# Design review: a minibinder for a bacterial deaminase domain protein

The target is a bacterial CMP/dCMP-type deaminase domain-containing protein.

Target sequence: MNDLDYMAEAFKEAEAAQKRGECPVGAVLVQDNKIIARAGNREKELCDPTAHAEILAIREAGKILNRHIFPDCTVYTTLWPCPLCDAAMLQAQVPCVVSGARSFKWVPEVRFAKTNLTRLGPIMEKECREIFIQWAKENGREEILAEDA

Starting binder sequence: SHADDARAIMRQADGLPAWAVNRAQRIVLSVLERIGGDSPEDRRAKRELRRSAREFARNARRQGGDALDPELVRRLEQ

Predicted complex (target, then binder):
């Protein structure tokens, strides 16, 4: 599998999340060029505002690898991580995140002075962006797509 | 486009550690393998991206030395 394939698998998790009525964000965690964990957003299902795809993928990787730090892993996520997920990846010592779509401007930015998290992307931006836009329209959440006046 | 994304990745990789450059090189190769189309315009776009990718690989070799994955560098330079 290659890096576009990893993002395509993350995108399948985003599609599954959409079908569950969740925010359509998906993530996979890759170690040694193999997907070792995957998840989609489950905030509503789990009644947990922290149940983001990235965090759930990290939790699953912890179970599979029997450890709590991931210096040899890369996270692929369909949407630029929010500050919560940035902090989770930093805490987990994940060195790299690859994002499908750039963030929308509504997401508040929490700045860390200096981080060891490398950010690459976008890749598959059109698909990853479109699924989120469609979800926002279907759920009456178009305000999160708007440009500031 | 995938090609614009790959060019952005190559810019992002400038000055990064070798392991991050290896990841960026894998991404660029993935895009090169995905780009299709038979029109003269599509063929030109692929050639232009391939040229940029070769320059990216040469620059990475000069900066990263033995820490880079030599197979990735070889594939990009072709």

All structures and changes in binding described here come from prediction, not measurement.

## 1. Q12M + A20L

With Q12M + A20L, predicted binding is far weaker than for the starting binder, which remains the working design. Binder Gln12, in helix 1, rests against target Leu120 and hydrogen-bonds to the backbone of target Gly121, while binder Ala20, in helix 2, only grazes target Thr118 and Leu120. The variant cannot be placed reliably on the target. Methionine cannot donate glutamine's hydrogen bond and leucine needs more room than alanine, so either swap could be responsible.

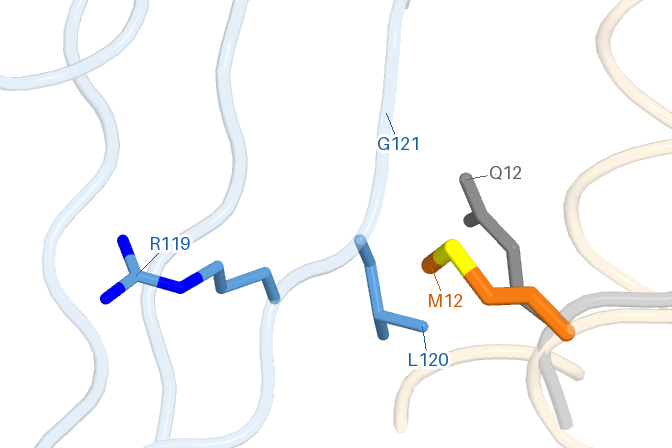
Q12M near target Arg119, Leu120 and Gly121, with the variant laid onto the earlier pose, the old side chain gray, the new one orange and target residues blue. Here and below, any dashes link polar atoms that lie close in one sampled model; the text counts only contacts that most of the models share.

## 2. W19R + E33L

The helix 2 pair W19R + E33L scores about level with the working design and is not kept. Binder Trp19 lies against target Pro95 and Cys96, whereas arginine reaches only Pro95. Binder Leu33 gives up the hydrogen bond from Glu33 to target Asn2, and binder Ala20 settles against target Thr118. Neither lost contact appears essential, though gains and losses may cancel.

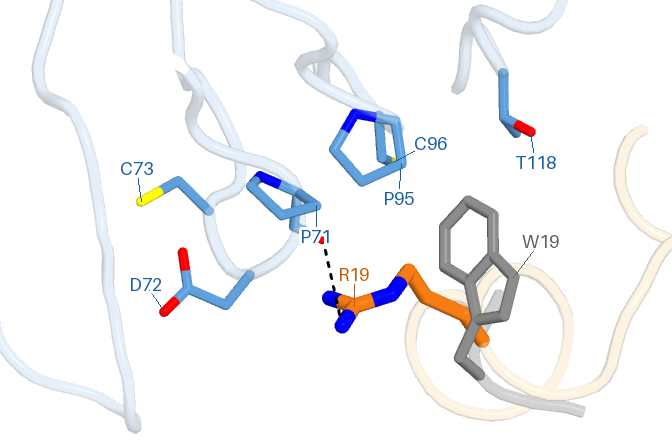
W19R among target residues including Pro95, Cys96 and Thr118.

## 3. A20P + I27V

A20P + I27V is expected to be a much weaker binder and is dropped. In the working design, Ala20 sits lightly beside target Thr118 and Leu120, and Ile27, further along helix 2, leans on target Asp3 and Val98. No dependable binding mode emerges for the variant. Proline lacks a backbone NH and may distort the helix, while the shorter valine may leave a gap.

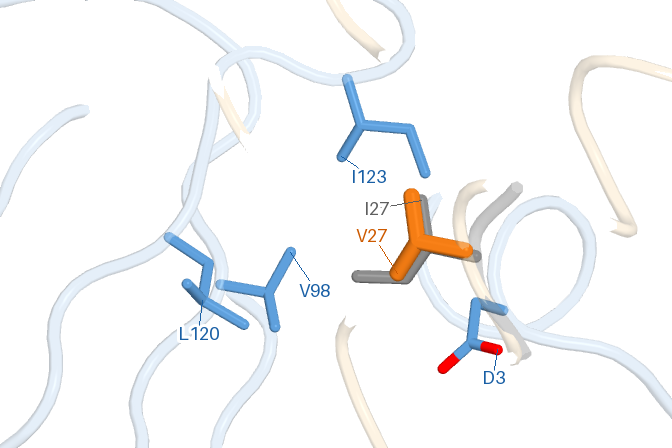
I27V beside target Asp3, Val98, Leu120 and Ile123.

## 4. R23W

On its own, R23W scores far below the working design and is discarded. Binder Arg23, in helix 2, forms a salt bridge with target Asp3, hydrogen-bonds to target Tyr76 and lays its chain against target Leu120. With tryptophan there, the binder's placement becomes uncertain. The likely reason is that a rigid, neutral ring cannot reproduce arginine's combination of reach, positive charge and hydrogen bonding.

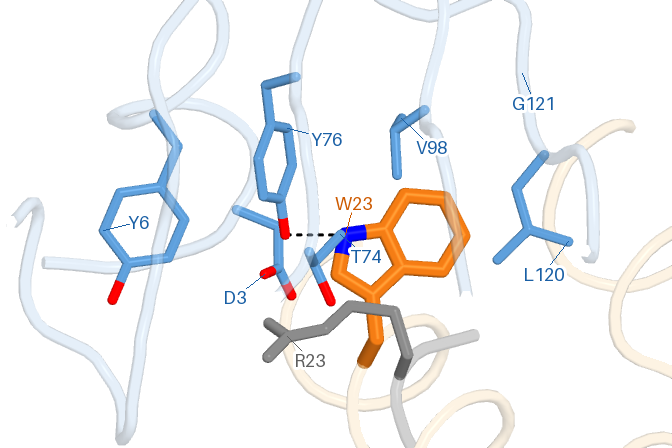
R23W among target residues including Asp3, Thr74, Tyr76 and Leu120.

## 5. D5Y + R23M

D5Y + R23M underperforms heavily in silico, so the working design stands. Binder Asp5, in helix 1, sits against target Pro122 and Ile123, close to the like charge of target Glu125. Tyrosine removes that charge but adds bulk, and methionine at binder position 23 cannot form a salt bridge with target Asp3. The modelled complex is unreliable. Losing Arg23 could be explanation enough, leaving the effect of Tyr5 unknown.

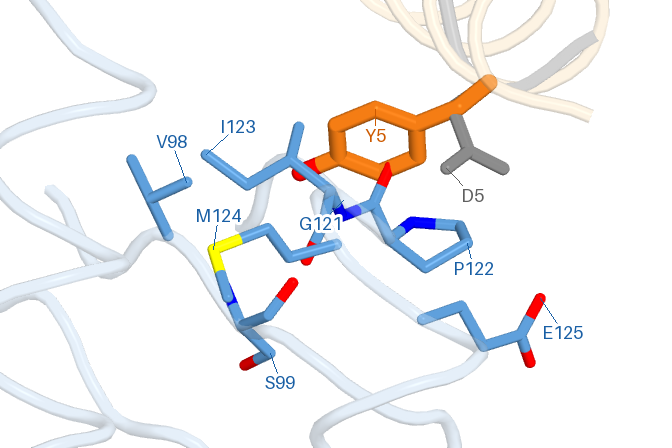
D5Y near target Pro122, Ile123, Met124 and Glu125, with the variant laid onto the earlier pose.

## 6. D5F + L16M

Predicted binding is much weaker with D5F + L16M, and neither swap is kept. Binder Leu16, in the loop after helix 1, only brushes target Thr118 and Leu120. The variant has no well-defined position on the target, even with binder Arg23 intact. Methionine for leucine is a mild change, so the likelier cause is an aromatic ring fitting poorly where binder Asp5 meets target Pro122 and Ile123, although the pair cannot be separated.

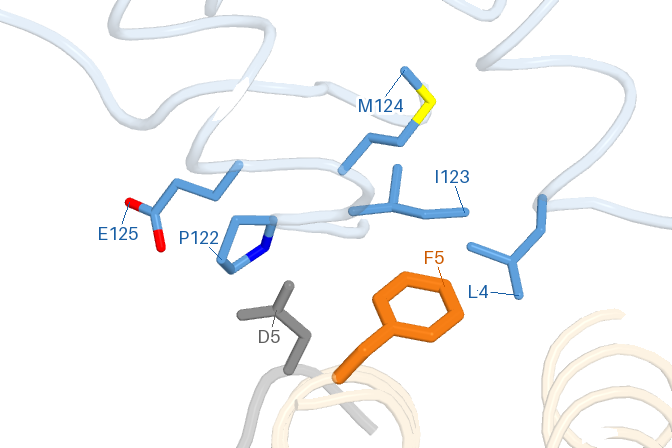
D5F beside target Pro122, Ile123, Met124 and Glu125.

## 7. I9M + S30D

I9M + S30D scores far above the starting binder and becomes the working design. In helix 1, binder Ile9 touched target Leu120, Gly121 and Ile123, while Met9 touches only Gly121. In helix 2, binder Asp30 keeps the contacts of Ser30 with target Asn2 and Leu4, but hydrogen-bonds to Asn2 in place of the backbone of target Asp3. A carboxylate is a good acceptor for an asparagine amide.

Elsewhere, binder Ala8 meets target Pro122, binder Leu16 meets target Thr118, and binder Arg11 approaches the like charge of target Arg102. Binder Gln12 loses its hold on target Leu120 and Gly121, and binder Trp19 leaves target Pro95. These shifts suggest that the binder seats itself a little differently, and neither swap can take sole credit.

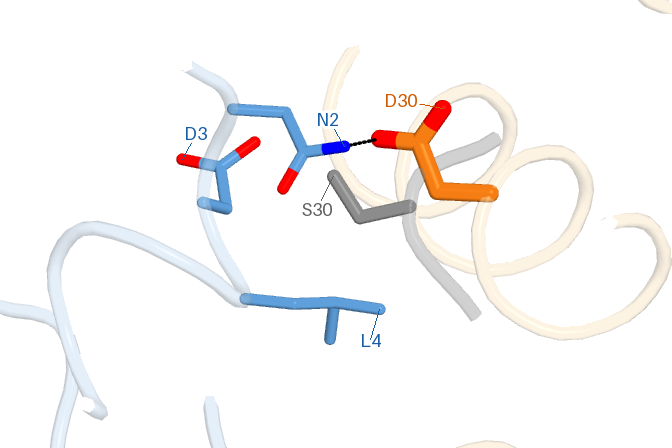
S30D next to target Asn2, Asp3 and Leu4.

## 8. A24I + G37A

A24I + G37A outperforms the working design in silico, and both swaps carry forward. Binder Ala24, in helix 2, made no lasting contact, but isoleucine reaches target Leu120, a natural hydrophobic partner. Binder position 37, in a loop, stays clear of the target as either glycine or alanine.

Binder Met9 gains target Ile123 as binder Ile27 loses it, binder Leu16 eases off target Thr118, and binder Arg11 moves away from target Arg102. The added packing at Leu120 is a plausible cause, though Ala37 might help by stiffening its loop.

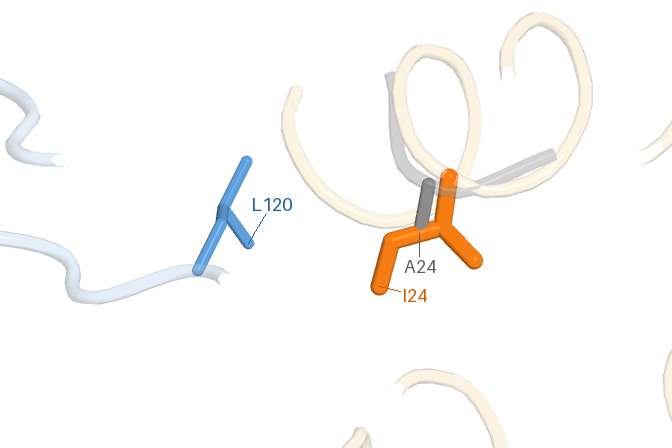
A24I with target Leu120.

## 9. D5S + I24M

D5S + I24M is expected to be a weaker binder and is set aside. In the working design, binder Asp5 lies against target Pro122 and Ile123 and hydrogen-bonds to the backbone of target Met124 and Glu125. Serine avoids the charge repulsion but retains only the Ile123 contact and the Glu125 bond.

Binder Met24 still reaches target Leu120, while binder Met9 loses target Ile123 and binder His2 gains target Met124. Aspartate's backbone bonding may be worth more than its repulsion costs, though Met24 could also contribute.

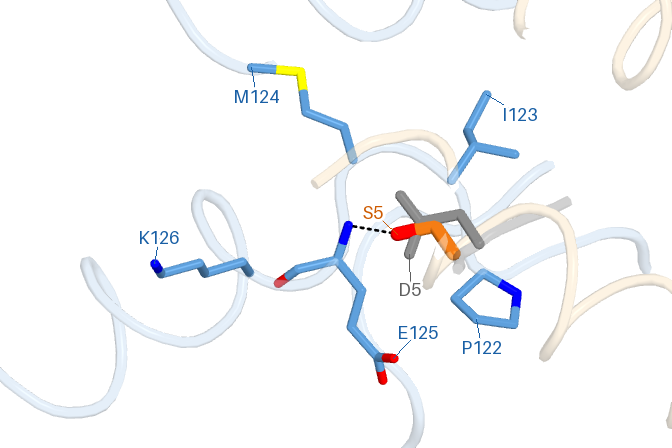
D5S alongside target Pro122, Ile123, Met124 and Glu125.

## 10. L72F

Predicted binding is stronger with L72F, which joins the working design. Binder position 72 lies in helix 4 and has no persistent contact with the target before or after the swap. The interface contacts do not explain the gain, but the larger ring may improve packing within the binder.

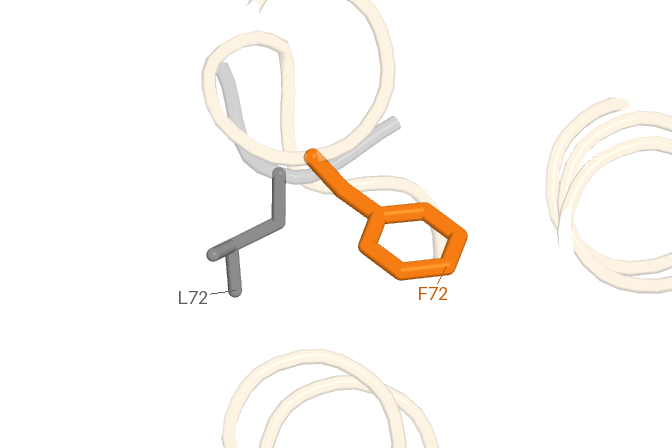
L72F, with no target residue near enough to draw.

## 11. A8M + R23W

A8M + R23W scores far below the working design and is not adopted. Binder Met8, in helix 1, keeps the contact of Ala8 with target Pro122 and adds target Arg102. Binder Trp23 hydrogen-bonds to target Asp3 and presses against target Tyr76, Cys96, Val98 and Leu120.

However, the salt bridge from Arg23 to Asp3 disappears, along with its hydrogen bonds to target Thr74 and Tyr76, and binder Asp30 slips off target Leu4. Together with design 4, this suggests that broader packing cannot replace arginine's polar network.

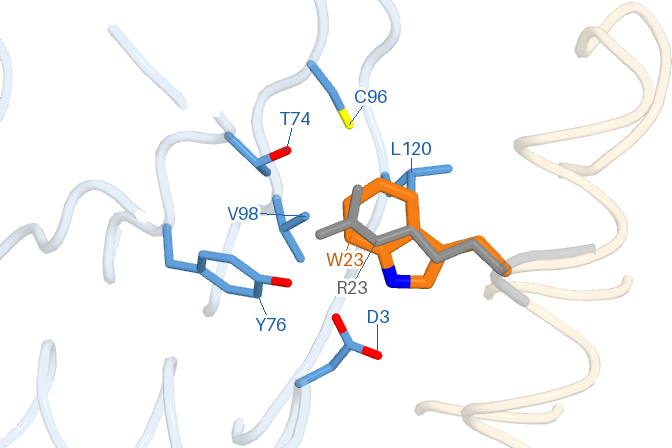
R23W among target Asp3, Thr74, Tyr76, Cys96, Val98 and Leu120.

## 12. M9S + R23N

With M9S + R23N, the design is expected to be a far weaker binder, and both swaps are dropped. Its position on the target is unresolved. Serine is probably too small to cover target Gly121 and Ile123 as binder Met9 does. Asparagine is polar but short and neutral, so it is unlikely to link target Asp3, Thr74 and Tyr76 as binder Arg23 does.

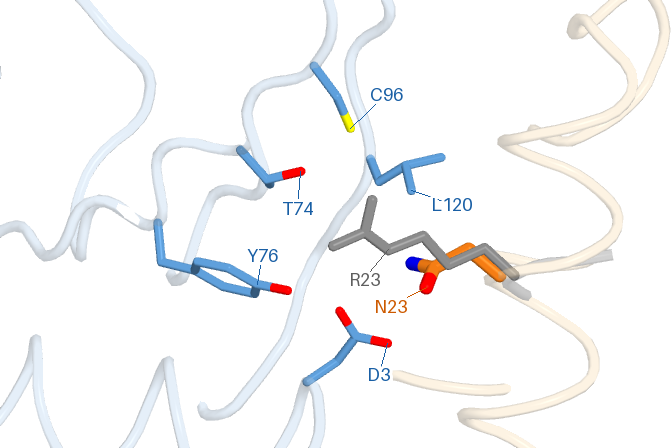
R23N near target Asp3, Thr74, Tyr76 and Leu120, with the variant laid onto the earlier pose.

## 13. L16G

L16G underperforms the working design in silico, so leucine stays. Binder Leu16 only skims target Thr118, Arg119 and Leu120, and glycine makes no lasting contact. That light touch may matter, or glycine may loosen the loop that positions the first two helices.

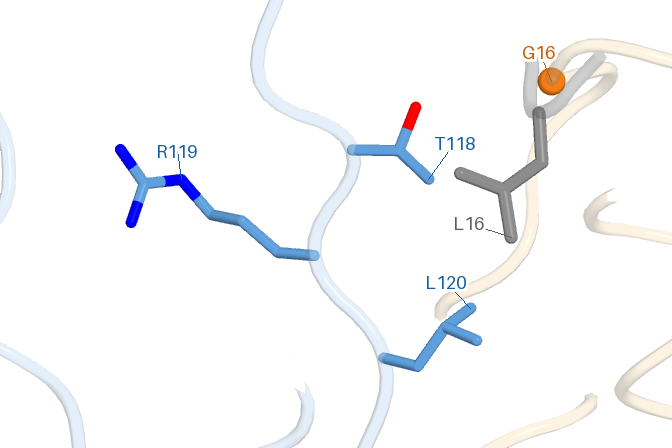
L16G near target Thr118, Arg119 and Leu120.

## 14. M9L + P17N

For M9L + P17N, predicted binding is weaker, and the working design is unchanged. Binder Leu9 keeps target Gly121 but trades Ile123 for Leu120. Loop position 17 of the binder grazes target Thr118 as either proline or asparagine.

Binder Gln12 regains its bond to the target Gly121 backbone, but binder Trp19 and Arg23 lose packing with target Thr118 and Thr74, respectively. Binder Asp30 now touches target Asn2 without a hydrogen bond. Either leucine's branching or the loss of proline's rigidity could cause this shift.

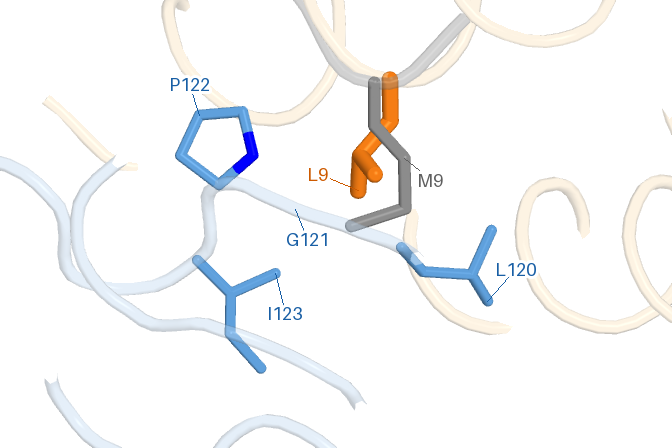
M9L against target Leu120, Gly121, Pro122 and Ile123.

## 15. D5E + R34N

D5E + R34N scores below the working design and is left behind. Binder Glu5 preserves aspartate's packing and its bonds to the backbone of target Met124 and Glu125. Binder Arg34, in helix 2, hydrogen-bonds to target Asn2, rests on target Leu4 and forms a salt bridge with the target's own Asp5, whereas asparagine just brushes Leu4.

Binder Asp30 adds packing with target Asn2, and binder Ala8 loses target Pro122. The contacts point toward R34N as the costlier swap, without isolating it.

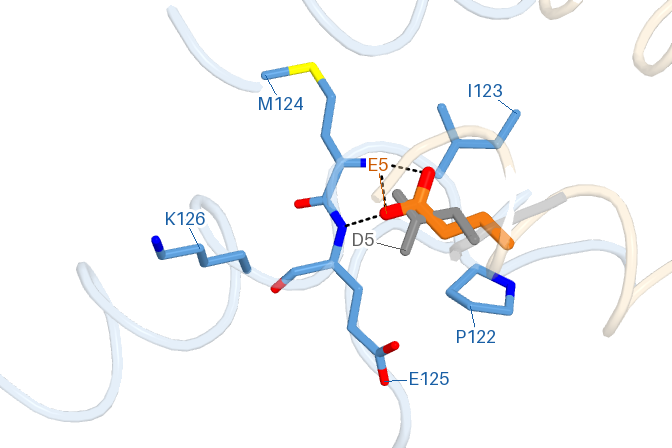
D5E beside target Pro122, Ile123, Met124 and Glu125.

## 16. D5R + L16H

D5R + L16H underperforms by a wide margin in silico and is not kept. No trustworthy arrangement of the complex emerges. Arginine at binder position 5 might seem to complement target Glu125, but its side chain cannot accept backbone hydrogen bonds as aspartate can. Histidine also makes binder position 16 more polar beside target Leu120, so the cause remains ambiguous.

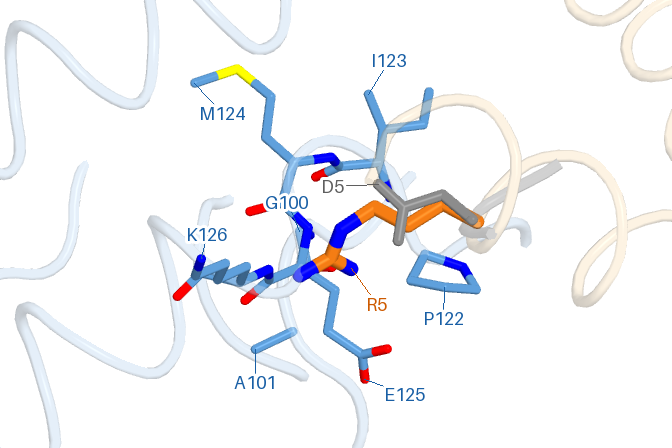
D5R near target Pro122, Ile123, Met124 and Glu125, with the variant laid onto the earlier pose.

## The resulting binder

The best overall is design 10, carrying I9M + A24I + S30D + G37A + L72F. Its predicted binding is far stronger than that of the starting binder, and its interface is modelled with confidence.

Final binder sequence: SHADDARAMMRQADGLPAWAVNRIQRIVLDVLERIGADSPEDRRAKRELRRSAREFARNARRQGGDALDPEFVRRLEQ

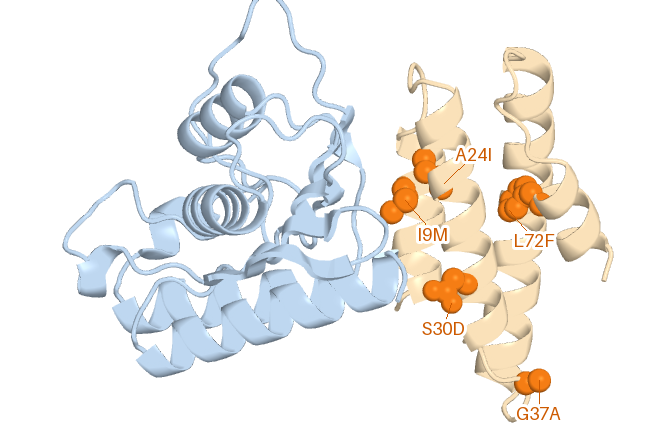
The whole final complex, with the target pale blue, the binder pale orange and side chains that differ from the start as orange spheres.

## What this target wants

The predictions most clearly favor arginine at binder position 23, linking target Asp3, Thr74 and Tyr76. Near the target's N-terminus, they favor a hydrogen-bond acceptor such as binder Asp30 for target Asn2, and a long cation such as binder Arg34 for target Asp5.

Along target residues 120 to 125, they favor hydrophobic binder side chains, Ile24 at Leu120 and Met9 at Gly121 and Ile123, followed by binder Asp5 bonding to the backbone of Met124 and Glu125. Most of these preferences rest on paired swaps, but single swaps support Arg23, Leu16 and, away from the interface, Phe72. Binder positions 19 and 33 appear more tolerant.

The predictions argue against trading Arg23 for a neutral residue, putting an aromatic or positive side chain at binder position 5, or placing glycine at binder position 16. Leucine or proline at binder position 20 also warrants caution, although neither is tested alone.